User: The target is a bacterial DUF985 domain-containing protein.

Target sequence: MATVKEIIEWYNMQPNDAEGGYYAEVHTSDISLPDNVLPGFPPLKGGRSLYSAIYYMLPSGETSVLHRVTGDMLYHFYSGLPVEMLLLYPPGSKKEYELCVFGNILERGSHPMKMIPGGTWMGSRLLTSHVEDYAFMGVSLMPGFNPADYTIGKREELIKEYPNQADLIKKFTRDSY

Starting minibinder: VDWERLGDEETLRALIRALRAGEFDEVMSVYYARLSPESKRELAEAGKRSYMIKAFVKQAEKQ

This is the structural model for those sequences.
């Protein structure tokens, strides 16, 4: 099994300072989507790319903190140990939250692919705590990543919005947020 | 952040700090545009190690 250090080196991964974990850019589409085909997105001169894709690696002891994008995110599990995902759905949704397992073991309740609908807060953490444990995955965004669409969750603000999920939110946010 | 009170170097550092923290405000593009050519190059260089910074510079250049 590869080490965290080897994976970072092999894929030239960089830390994700905001969210946690490590990323490596795979592709950003050269096709641009204009604002008029993206209702609900903040206006942007020059539009947004059709899609973007990255590798993402979450080592044990790090958290992918709760974050939200305007569009959909599609997660594909590749290798490592299973991840607990917390989804906080937008206000007014039929379901307030979901806690699920994202991993490559084919069994009931485990998801090797998980779609996160736009506007959903999502965070993740490994279910295990051994120092060399990791989860290695792909993440695609449709439309592609843009700073205007991305928001890091702030613990106190999220607890105000989802008071019934305060204990879970504390597990998936930083104290200083 | 009181962007209007910042000089060139201070603006550059504030942009890097905010973007590394995953923070974005639409006014940041205005202050990016006011950066010296040298500071713009430094920000682009920081983008080699930050997806948020890289994406910000690409978008701000379209404005």
């Amino acid at each position: 099994m590869a080490t965290v250090k080897e994976i970072i080196e092999w894929y030239n991964m960089q830390p994700n300072d905001a969210e946690g974990g490590y990323y490596a850019e795979v592709h950003t589409s050269d096709i641009s989507l204009p604002d008029n085909v993206l209702p609900g997105f903040p206006p942007l001169k020059g539009g947004r790319s059709l899609y973007s894709a990255i590798y993402y690696m979450l080592p044990s002891g790090e958290t992918s903190v709760l974050h939200r994008v305007t569009g959909d995110m599609l997660y594909h599990f590749y290798s490592g140990l299973p991840v607990e995902m917390l989804l906080l759905y937008p206000p007014g949704s039929k379901k307030e939250y979901e806690l699920c397992v994202f991993g490559n073991i084919l069994e009931r309740g485990s998801h090797p692919m998980k779609m996160i609908p736009g506007g959903t807060w999502m965070g993740s953490r490994l279910l295990t705590s051994h120092v060399e444990d990791y989860a290695f995955m792909g993440v695609s965004l449709m439309p592609g990543f843009n700073p205007a669409d991305y928001t890091i969750g702030k613990r106190e603000e999220l607890i105000k919005e989802y008071p019934n999920q305060a204990d879970l939110i504390k597990k998936f946010t930083r104290d200083s947020y | 952040v009181d962007w209007e009170r910042l000089g060139d170097e201070e603006t550059l550092r504030a942009l890097i700090r905010a973007l590394r923290a995953g923070e974005f405000d639409e006014v940041m593009s205005v202050y990016y545009a006011r950066l010296s050519p040298e500071s713009k190059r430094e920000l682009a260089e920081a983008g080699k190690r930050s997806y948020m910074i890289k994406a910000f510079v690409k978008q701000a250049e379209k404005q």

Nothing here is measured in a lab: the structures are predicted, and each effect is judged from the modelled interface.

The first trial is F24V+K48G. The binder's loop residue F24 rests against target P147 and A148, while K48 in helix 3 grazes target Q14. What happens?

Model: Predicted affinity is much lower, and the binder has no reliable placement. Valine may cover the proline less well, and glycine may loosen the helix, but their effects cannot be separated. The starting design remains the template.

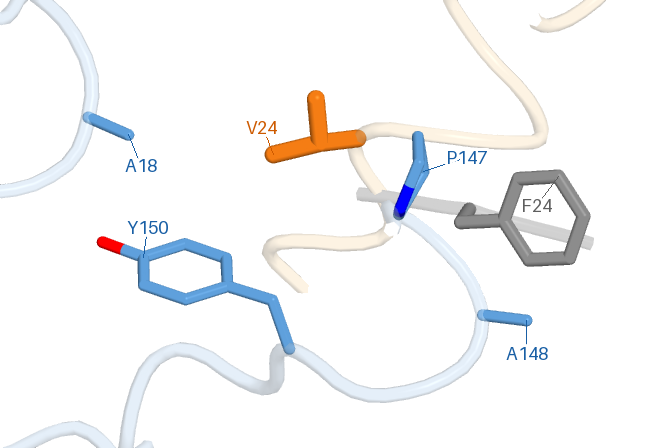
F24V overlaid on the template's pose near target A18, P147, A148 and Y150, with the old side chain gray, the new one orange and target residues blue. Dashes in these pictures mark polar contacts in a single prediction; only those that persist from model to model count as bonds in the text.

User: What about M52A? In binder helix 4, M52 lies against target F145, P147 and Y150.

Model: Predicted binding is reduced. A52 reaches only Y150, and the binder's contacts shift: R49 picks up target P15 and D17, R20 loses its packing on D17 and its backbone bond to target A18, and S50 loses its bond to target Y23. Methionine's length probably helps seat the binder on this hydrophobic patch, so the template keeps it.

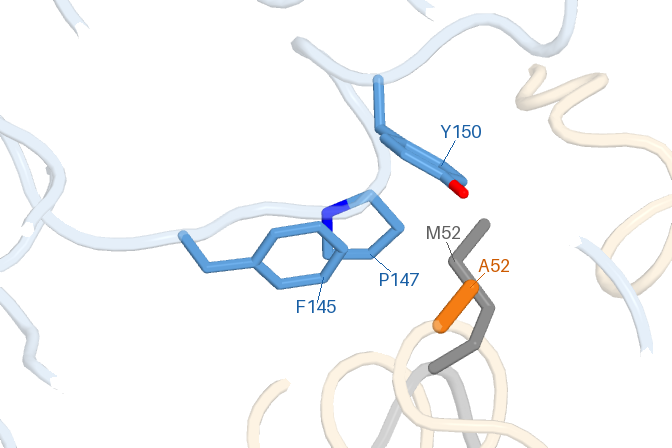
M52A with target F145, P147 and Y150.

User: Next is K48H+A55V. K48 lightly touches target Q14, and A55 in helix 4 sits against target F145 and P147.

Model: The pair gives a large predicted loss and is dropped. No dependable complex emerges. Valine may be too bulky for the space alanine occupies, although histidine could also contribute.

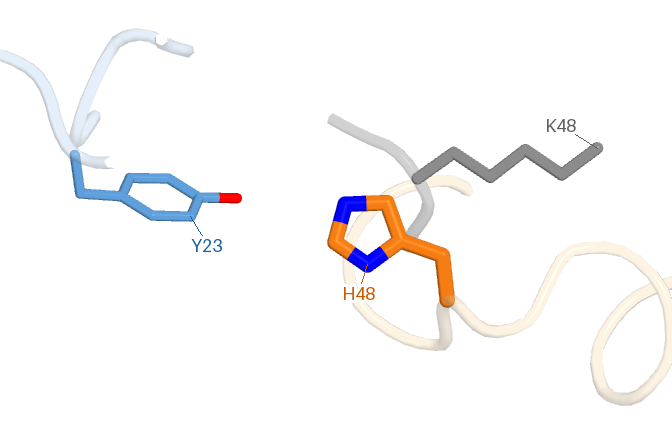
K48H overlaid on the template's pose, with target Y23.

User: How does F24W+K62E fare? F24 contacts target P147 and A148, and K62, late in helix 4, contacts target G46.

Model: The predicted effect is strongly negative, leaving the binding arrangement uncertain. The larger ring might not fit, or the charge reversal might be unfavorable. Neither mutation is kept.

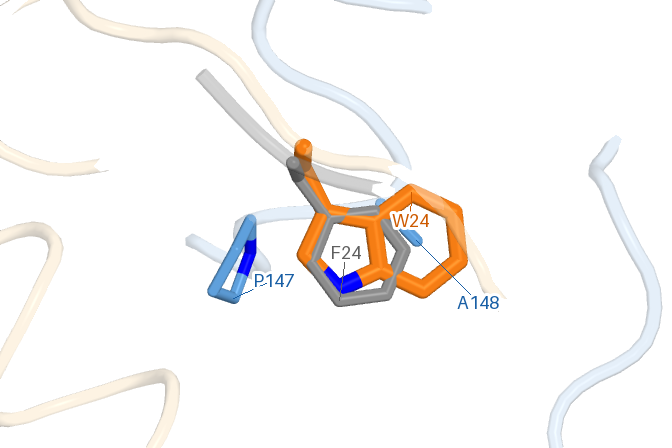
F24W with target P147 and A148.

User: And G22E+K54L? The binder's loop residue G22 brushes target A18, Y150 and I152, and K54 in helix 4 forms a salt bridge with target E25.

Model: Together they are expected to reduce affinity sharply, so the template stands. There is no trustworthy pose to inspect, but leucine cannot pair with E25, and glutamate may crowd or strain a loop that suits glycine.

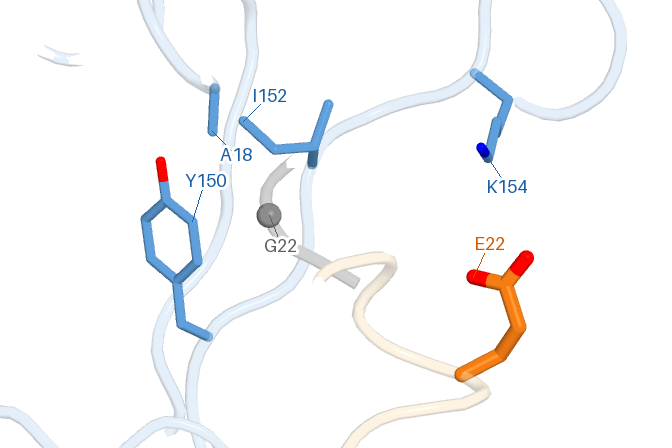
G22E overlaid on the template's pose, with target A18, Y150, I152 and K154.

User: What does S29Y do? S29, in binder helix 2, has no consistent contact with the target.

Model: Predicted binding is improved, and S29Y joins the template. Y29 just reaches target L44. Its ring may add a little hydrophobic cover or steady the binder, but so light a contact does not fully explain the gain.

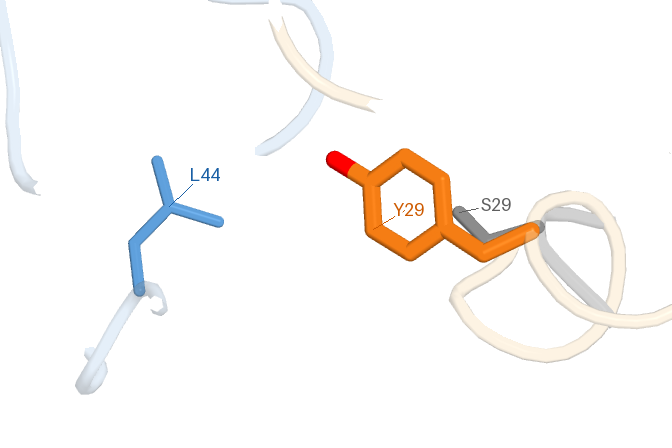
S29Y with target L44.

User: Now Y51W+A55D, both in helix 4. Y51 nestles against target Y23, E25, I54 and F145, with a backbone hydrogen bond to Y23 and another hydrogen bond to target S52. A55 meets target F145 and P147.

Model: Predicted affinity falls steeply, with no clear docking position, and both mutations are discarded. Tryptophan may overfill the tyrosine's site, while aspartate would press a charge against a nonpolar surface. Either could be enough.

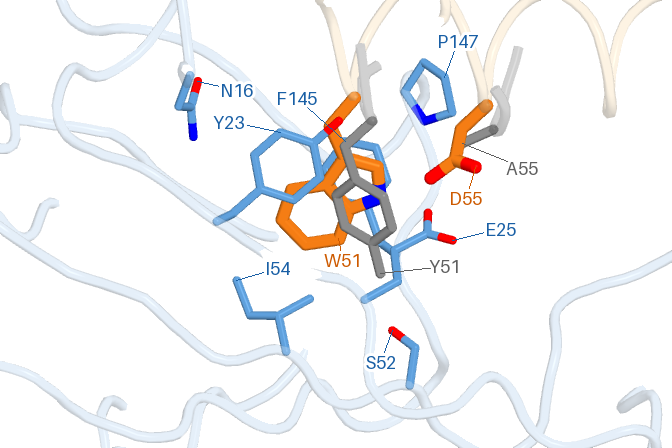
Y51W+A55D with target N16, Y23, E25, S52, I54, F145 and P147.

User: What about S50K+M52F? S50, in the loop before helix 4, bonds through its backbone to target Y23. M52 touches target F145, P147 and Y150.

Model: This is a large predicted loss, and the template is unchanged. The modelled complex is too uncertain to give contacts. A rigid ring may fit less well than flexible methionine, and lysine may disturb the turn into the helix.

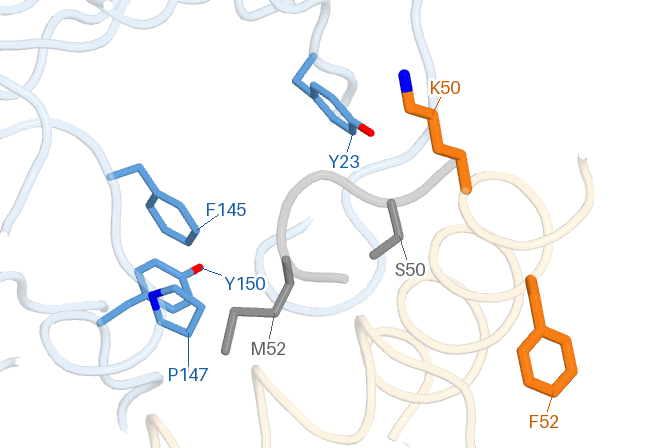
S50K+M52F overlaid on the template's pose, with target Y23, F145, P147 and Y150.

User: Next is K54S+K58R in helix 4. K54 has the salt bridge to target E25, and K58 skims target T28.

Model: The predicted effect is positive, and both enter the template alongside S29Y. S54 hydrogen-bonds to E25, while R58 takes over the salt bridge and lies against T28. The target's glutamate now has two partners one helical turn apart, which plausibly explains the gain, though neither mutation can be credited alone.

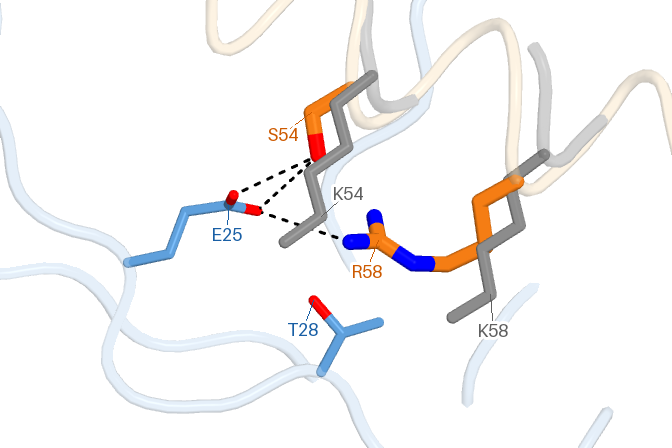
K54S+K58R with target E25 and T28.

User: What happens with R58A, at the arginine that now meets target E25 and T28?

Model: Predicted binding is greatly reduced, and the binder no longer docks convincingly. Alanine offers neither the charge for E25 nor the reach for T28, suggesting that this template depends on those contacts. R58 stays.

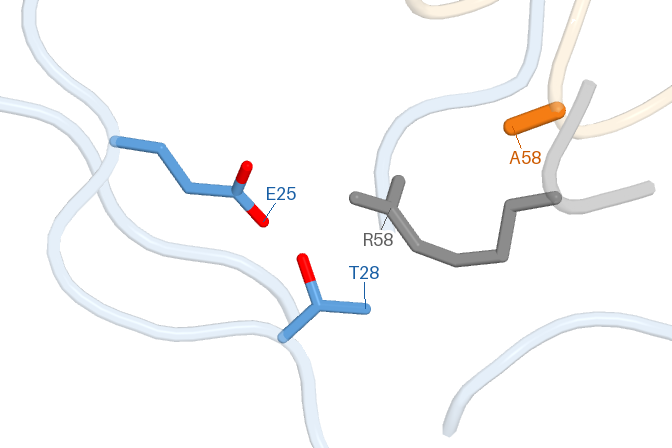
R58A with target E25 and T28.

User: And R20W+Y51F? R20 in helix 1 lies against target D17, forms a salt bridge with it, and shares a backbone hydrogen bond with target A18. Y51 sits among target Y23, E25, I54 and F145 and bonds to target S52.

Model: Predicted affinity is far lower, without a credible pose, so the pair is left out. Tryptophan removes the charge facing D17, and phenylalanine removes the hydroxyl available to S52. Either loss could matter.

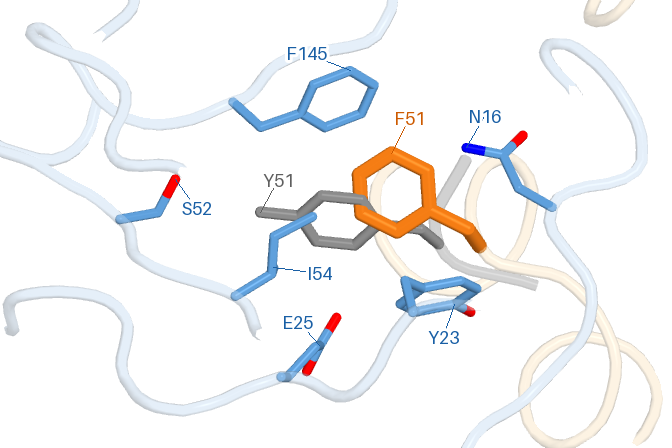
Y51F with target N16, Y23, E25, S52, I54 and F145.

User: How about A21V+F56L? A21 in helix 1 lightly touches target A18, I152 and Y177, and F56 in helix 4 grazes target P147.

Model: The predicted effect is negative, and neither is adopted. V21 still brushes A18 and I152 but loses Y177, while L56 keeps its faint contact with P147. These small differences explain little; packing within the binder may be involved.

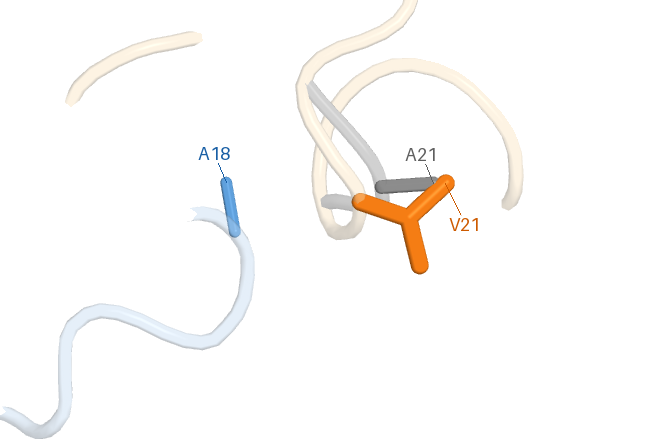
A21V with target A18.

User: What about M52L+R58K? M52 covers target F145, P147 and Y150, and R58 engages target E25 and T28.

Model: Although both are conservative, they bring a large predicted loss and no settled placement. Branched leucine may not follow methionine's path, and lysine may not reproduce arginine's hydrogen-bond geometry. The template keeps M52 and R58.

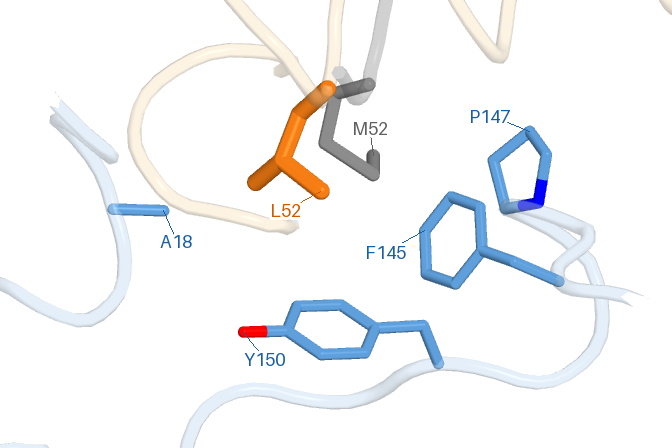
M52L with target A18, F145, P147 and Y150.

User: What does A55S do, where alanine rests on target F145 and P147?

Model: It is expected to reduce affinity, so A55 stays. S55 keeps both contacts, and binder Q63 gains a hydrogen bond with target K45. The likely cost is burying a hydroxyl against nonpolar rings. A preference for a small, nonpolar residue also fits the paired trials containing valine and aspartate.

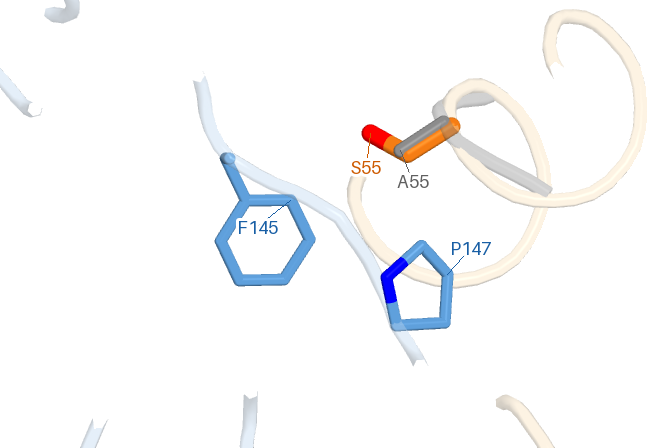
A55S with target F145 and P147.

User: And A21T? A21 has those light contacts with target A18, I152 and Y177.

Model: Predicted affinity is lower, and the template retains alanine. T21 brushes only A18. Threonine and valine both branch close to the backbone, which may suit this helix position poorly, though valine appears only in a pair.

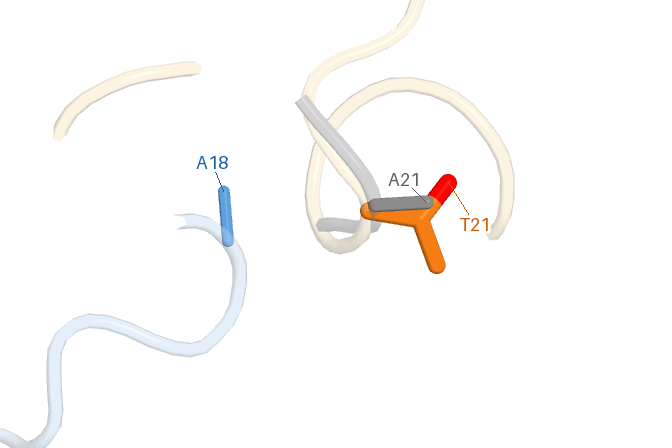
A21T with target A18.

User: What about S50M, at the loop serine whose backbone bonds to target Y23?

Model: Predicted binding is severely reduced, with no reliable complex, and S50 is retained. A backbone bond alone does not explain this. Serine may cap the start of helix 4 or fit a tight turn, and either idea agrees with the trial containing S50K.

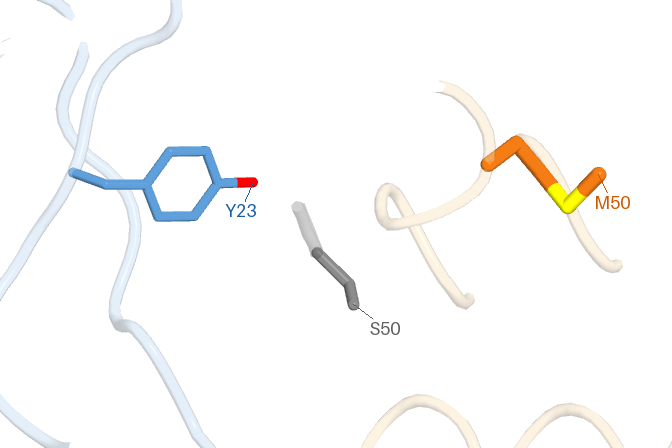
S50M overlaid on the template's pose, with target Y23.

User: Which design is best overall, and what does this target want from a binder?

Model: The best carries S29Y+K54S+K58R. Its predicted binding is much improved over the start, and its interface is modelled with confidence.

Final sequence: VDWERLGDEETLRALIRALRAGEFDEVMYVYYARLSPESKRELAEAGKRSYMISAFVRQAEKQ

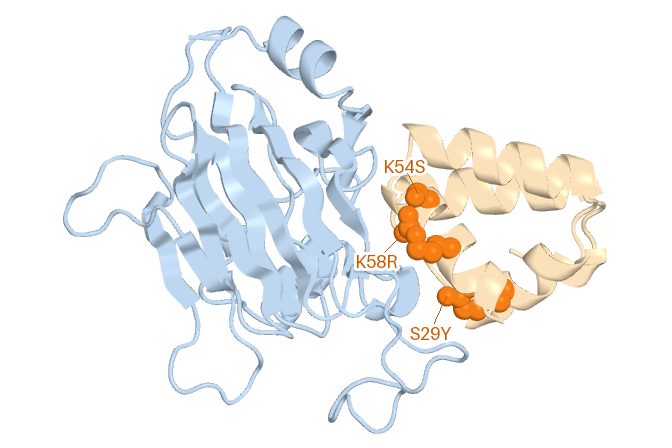
The final complex, with the target pale blue, the binder pale orange and the side chains from S29Y+K54S+K58R as orange spheres.

The predictions favor an interface built on binder helix 4. Flexible, hydrophobic M52 and small, nonpolar A55 cover target F145 and P147, with the binder's aromatic F24 alongside. Binder Y51 supplies a ring for packing and a hydroxyl for target S52. Target E25 is best served by arginine at binder position 58 together with serine at 54.

Around this center, binder R20 pairs with target D17, binder Q59 hydrogen-bonds to target K45, G47 and N146, and tyrosine is favored at binder position 29. The case for R20, F24 and Y51 rests on contacts and paired mutations, and that for Q59 on contacts alone.

On the binder, the predictions disfavor trimming M52 or R58 to alanine, adding polarity at 55, placing a β-branched residue at 21, and replacing S50 with a long side chain.